Side-chain recognition between a minibinder and a bacterial oxidase-like domain

The binder covered a surface built mainly of β-strands, where small, hydroxyl-bearing and hydrophobic side chains lay between loops carrying charged groups. This surface belonged to the target, a pyridoxamine 5'-phosphate oxidase N-terminal domain-containing protein from Actinomycetota.

Target sequence: MAETIIPESHHDLVTSSTVALSTLNDDGTIQTTAVWVLLDDDGVLRTSLAKGRVKYNNLVARPTATLFAIAPDDPFHTLEVRANVDIVDDDPERTFMSRLIATYGRTLESMASQAAEDRVVVSLNPIRVRHT

Starting binder, 94 residues: NEDEIVLESASGKKFTKKQVKAAIKFARKRLKEAGIEVSDDFISVFMAVQMGAKVSKEVLKEYIKKHKDDPDLVEFFKNVLAEAKLGRTNAPPN

A model of the two together, with the target as the first chain:
Amino acid sequence: MAETIIPESHHDLVTSSTVALSTLNDDGTIQTTAVWVLLDDDGVLRTSLAKGRVKYNNLVARPTATLFAIAPDDPFHTLEVRANVDIVDDDPERTFMSRLIATYGRTLESMASQAAEDRVVVSLNPIRVRHT
Amino acid sequence: NEDEIVLESASGKKFTKKQVKAAIKFARKRLKEAGIEVSDDFISVFMAVQMGAKVSKEVLKEYIKKHKDDPDLVEFFKNVLAEAKLGRTNAPPN
């Protein structure tokens, strides 16, 4: 049985870290970019994405993703999370985005161009977790 | 010089050039084991951002041009470039 729980030792890698997020392109190749994530107050791992991006379109078509994170002080302390995703097709008042970027010392005003884009909230539900 | 300190994290931990190379190699190995192939350009910038290292503005400009067909990756490099112009090492949002 694959492990589906992010171990407590690795929570810090997903509570306020930039992570690599990998999604599947139409042709079966993988697109990987960097995103910010938040382990939200209800224990669910989430991110904010703009519509019209390749990663957004990939997740709408094929709602699976792989997250890879490293610790800033120990690059051999790593986390891989394969996840099914759920998308909420709006972020009213940018309430989630505001909560996410606050963990990085940013405000909606400081990120006005991103806040003005049509945005969604993505929940990542782990189906396989590996760690080092 | 492989023993030269080339990176210092936000908590003050120092890494040699050799250690940075090993970290990149390890990250590439882990990603390949996950079935993920990424460019070395992404790995090097991602690792530098995570470890708090400054990234060359000239290198970032070159990567933006090189990867013009991947707009999400270009946006990542542009955000890192914008932070570097402000003297920051932050990893920008998607």

All structures were computed, and every statement about binding was inferred from them rather than measured. Each step was compared with the parent, the best design up to that point.

1. The binder mutations A22F and G35W were made together. A22, in helix 1, had only grazed target F76, as loop residue G35 had target I30. Predicted affinity decreased, and the starting design remained the parent. F22 lay against target P75 and F76, but W35 found little to touch, and binder S9 lost its hydrogen bond to target D73. Replacing a flexible glycine may have strained the loop, although neither mutation was tested alone.

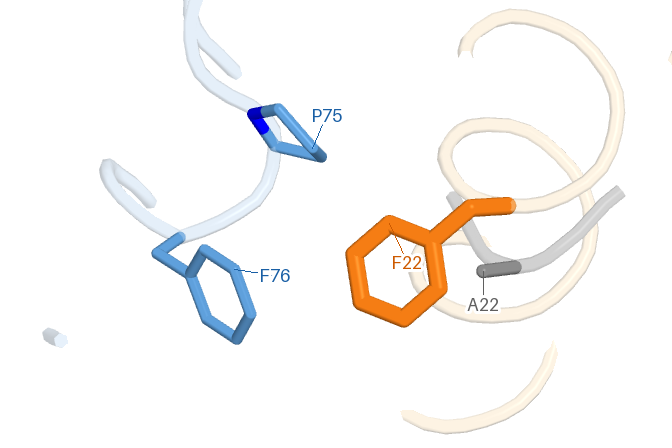
A22F beside target P75 and F76, with the old side chain gray, the new one orange and target residues blue. Only one of the repeated predictions is pictured each time, with dashes for its possible hydrogen bonds; the text goes by what most predictions agree on, which may be fewer bonds.

2. S9D was paired with L31G. In the parent, S9 of strand 1 hydrogen-bonded to target D73, and L31 of helix 1 rested on target F68. The pair was computed to be strongly unfavorable and was dropped. Binder positions 9, 11 and 13 all lost their hydrogen bonds to D73, while G31 scarcely reached F68. Repulsion between aspartates and the loss of a hydrophobic, helix-favoring side chain could both have contributed.

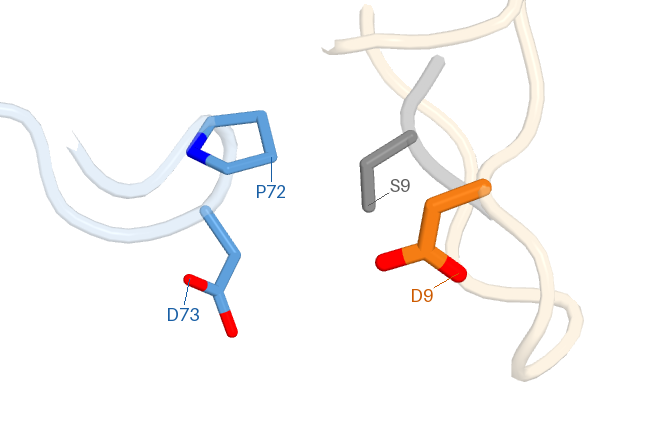
S9D with target P72 and D73.

3. R30N replaced a helix 1 arginine that lay across target F68 and T132. The variant was expected to be a weaker binder and was set aside. N30 kept the contact with F68 but not with T132, suggesting that it was too short to cover this part of the sheet.

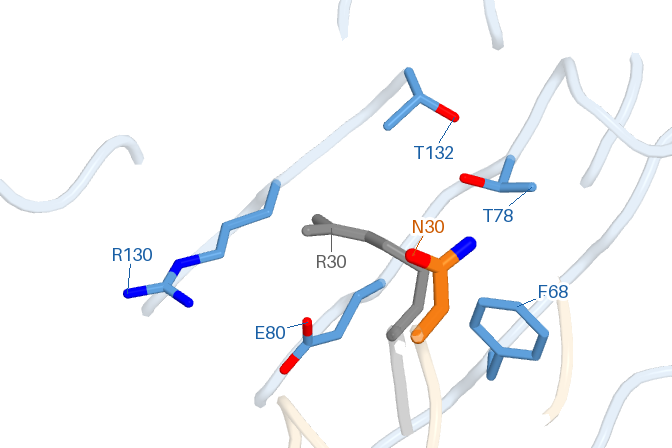
R30N among target F68, T78, E80 and T132.

4. V38S altered a binder loop residue that touched target T32. Predicted affinity fell, so valine stayed. Serine made only marginal contact, probably because it lacked the methyl groups that had met the threonine. Binder S9 also lost its hydrogen bond to target D73.

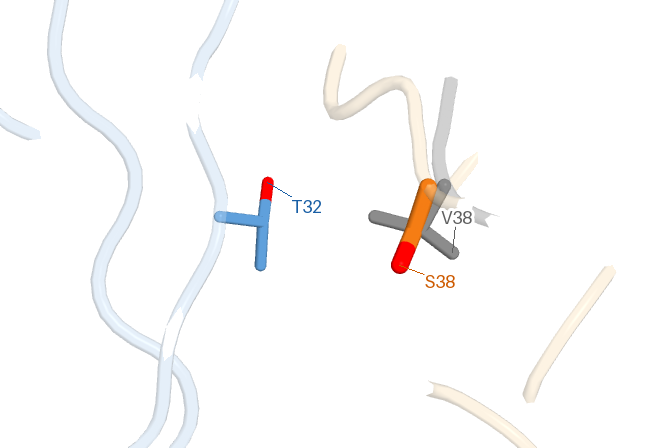
V38S next to target T32.

5. S9N and R30S changed the serine bonded to target D73 and the arginine covering target F68 and T132. This combination was computed to be unfavorable and was not kept. N9 had no stable partner, binder S11 lost its own bond to D73, and S30 reached only F68. The losses echoed steps 2 and 3, though their shares in the outcome could not be separated.

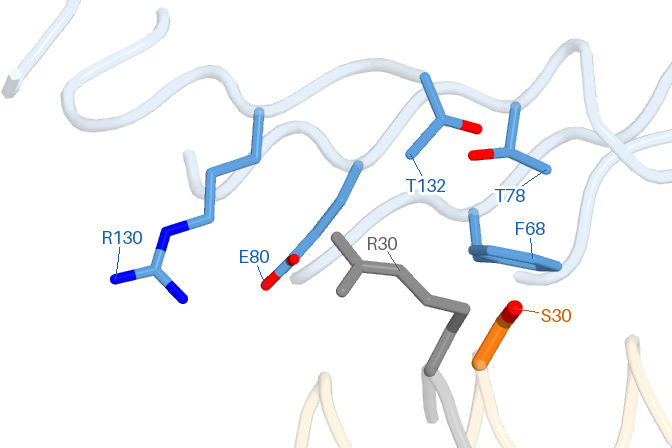
R30S with target F68, T78, E80 and T132.

6. A23Y was combined with F42N. A23 in helix 1 had sat against target P75, and F42 in helix 2 over target A20, T32 and T33. Predicted affinity decreased sharply, leaving the parent in place. No reliable binding arrangement emerged, so new contacts could not be assigned. Crowding by tyrosine and removal of an aromatic anchor were both plausible causes.

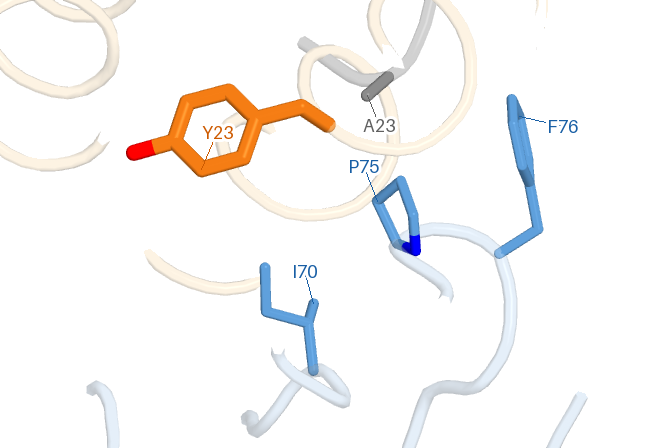
A23Y near target I70, P75 and F76, with the variant superimposed on the parent's pose.

7. D72E and E75H both fell in helix 4. D72 had hydrogen-bonded to target Q31 and the backbone of V54 and K55, while E75 formed a salt bridge with target R53. Predicted affinity increased, and the double mutant became the parent. E72 kept the backbone bonds, gave up the bond to Q31 and gained a salt bridge with K55; H75 only brushed R53 in this model. The longer reach of glutamate may have helped, but its effect was not isolated.

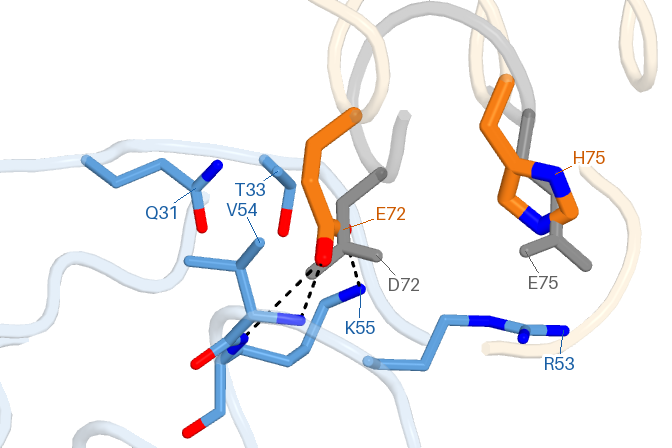
D72E and E75H with target Q31, T33, R53, V54 and K55.

8. F46V was introduced with R88T. F46, in helix 2, had spanned target T18, V19, A20, F68 and I70, and loop residue R88 lay near the like charge of target R106. The result was expected to be a much weaker binder and was discarded. V46 merely skimmed target T18 and A34, and T88 made no lasting contact. Lost aromatic packing probably outweighed any relief of repulsion.

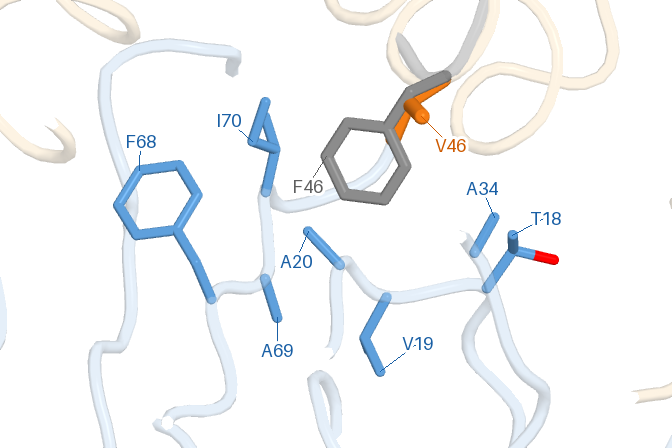
F46V over target T18, V19, A20, A34, F68 and I70.

9. F76L exchanged the binder's helix 4 phenylalanine, which rested on target A34. Although conservative, the mutation was computed to be highly unfavorable, and phenylalanine was retained. Leucine had no steady contact with the target, and contacts shifted as far away as helix 1. The ring may have helped seat the whole binder, since its direct contact alone hardly explained so large an effect.

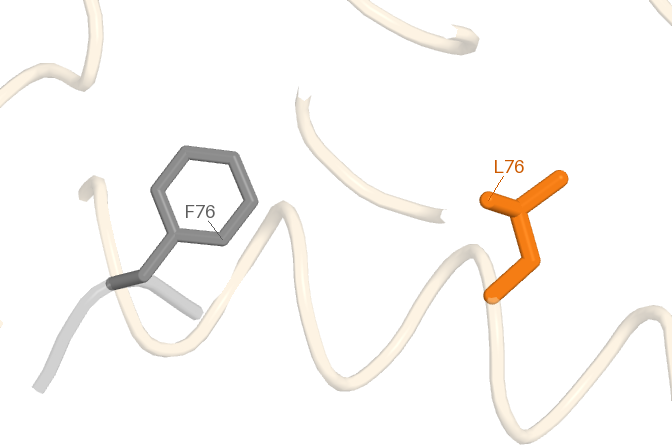
F76L in the binder, with the parent superimposed on the variant's pose.

10. I36Y changed a loop residue lying against target S22, I30 and T66. Predicted affinity decreased, and the parent stood. Tyrosine kept those neighbors and added a hydrogen bond to T66, while binder A34 lost contact with target E80. The contacts offered no clear explanation; the bulkier ring may have fitted less well.

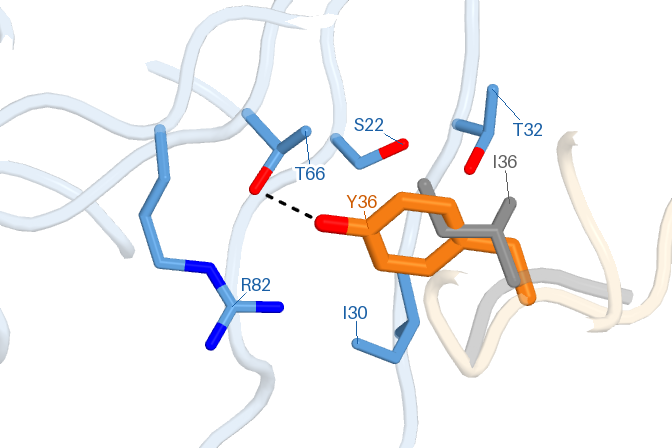
I36Y among target S22, I30, T32, T66 and R82.

11. A27I enlarged a helix 1 alanine that touched target F68. The mutation was computed to be favorable and was carried forward in the new parent. I27 reached both F68 and I70 of the target, and binder A23, I36 and F42 extended their contacts. Isoleucine probably filled spare room over this hydrophobic patch.

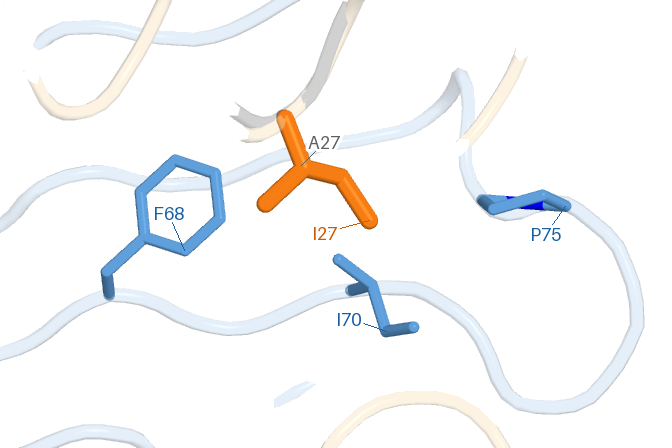
A27I with target F68, I70 and P75.

12. A34K placed a lysine in helix 1, where alanine had touched target E80. Predicted affinity was essentially unchanged, and the mutation was not adopted. Binder K34 and R30 both formed salt bridges with E80, but binder E72 lost its bridge to target K55 and its backbone bond to target V54. The changes may have cancelled, and salt bridges exposed to water often add little.

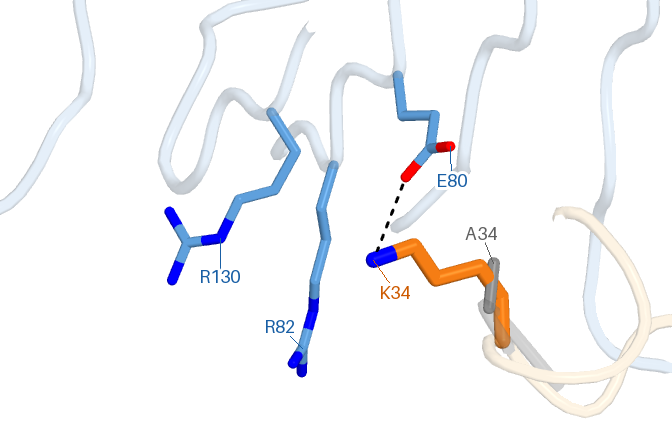
Binder mutation A34K near target E80, R82 and R130.

13. H75F replaced the helix 4 histidine, which in the current parent lay against target R53 and hydrogen-bonded to it. The change was computed to be neutral, so histidine remained. F75 had no persistent contact with the target, suggesting that the histidine's interaction contributed little.

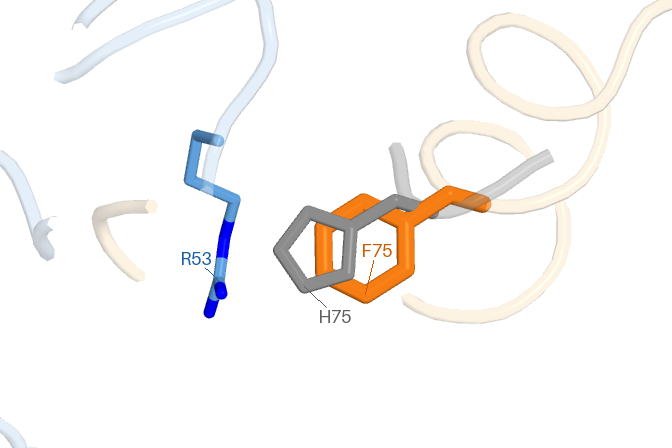
H75F beside target R53.

14. A22I changed the helix 1 alanine at the fringe of target F76. The variant was expected to bind about as well as the parent, which was kept. Isoleucine made fuller contact with the ring, but this site was perhaps too peripheral for the extra packing to matter.

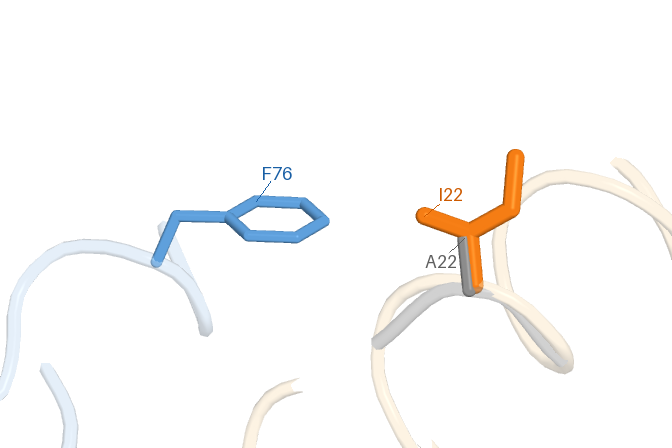
A22I beside target F76.

15. D70N removed the charge from a binder loop residue that by now only grazed target Q31. Predicted affinity held steady, and the parent was unchanged. N70 found no regular partner, consistent with a minor role for this side chain.

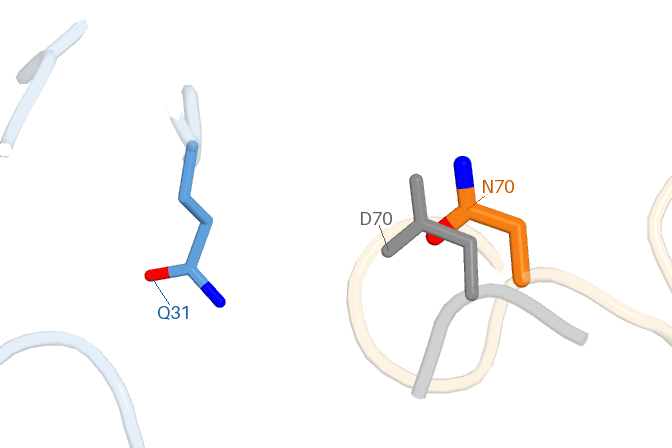
D70N near target Q31.

16. A22M and D70S altered residues in glancing contact with target F76 and Q31, respectively. Together they were computed to be roughly neutral and were not retained. Methionine hardly engaged the ring, and serine made no stable contact. As in steps 14 and 15, both positions appeared tolerant of such substitutions.

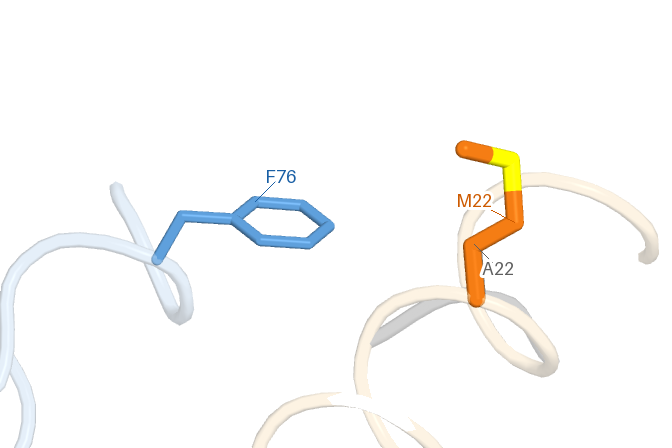
A22M beside target F76.

17. I27F substituted an aromatic ring for the isoleucine lying on target F68 and I70. The variant was expected to be a weaker binder, so isoleucine stayed. F27 touched the same residues, but binder R30, I36 and F42 lost contacts with target F68, T32 and A34, respectively, while binder A34 and I36 gained contact with F68. The ring probably overfilled a space that alanine had underfilled.

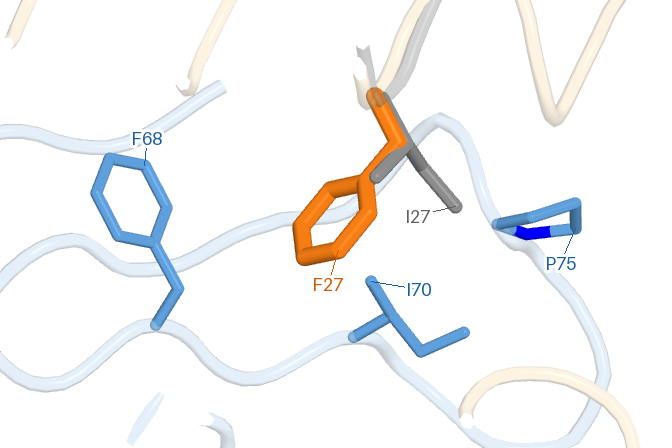
I27F with target F68, I70 and P75.

The best design overall was that of step 11, carrying A27I, D72E and E75H. It was expected to be a much stronger binder than the starting design, and its interface was predicted with confidence.

Final binder: NEDEIVLESASGKKFTKKQVKAAIKFIRKRLKEAGIEVSDDFISVFMAVQMGAKVSKEVLKEYIKKHKDDPELVHFFKNVLAEAKLGRTNAPPN

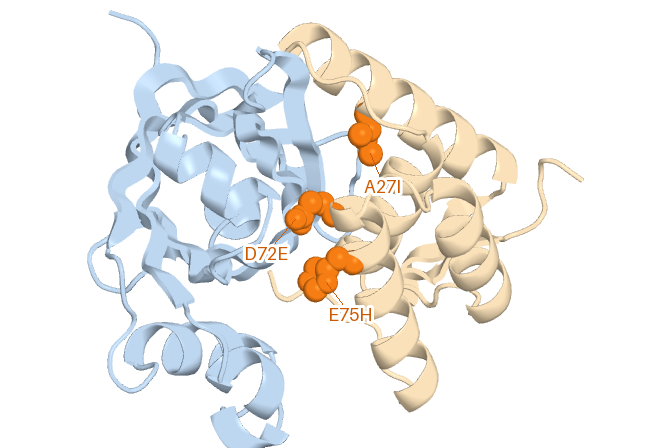
The final complex, with the target pale blue, the binder pale orange and side chains that differ from the start as orange spheres.

The predictions favored closely fitted hydrophobic side chains across the target's sheet. These included isoleucine at binder position 27 over target F68 and I70, phenylalanine at position 76 over target A34, and the branched binder residues I36 and V38 near target T32. Binder F42, F46 and L31 also appeared to carry this core, although the evidence came from paired mutations. At binder position 30, a long arginine was preferred to short polar residues.

Around the core, the favored design kept serines at positions 9 and 11 to hydrogen-bond with target D73, and a glutamate at position 72, introduced together with H75, facing target R53 and K55. Binder positions 22, 34, 70 and 75 accepted some substitutions without predicted gain. The predictions argued against shrinking the core phenylalanines, placing aromatic rings at positions 27 or 36 and, less certainly, bringing an acid next to target D73 or bulky residues into binder positions 23 and 35.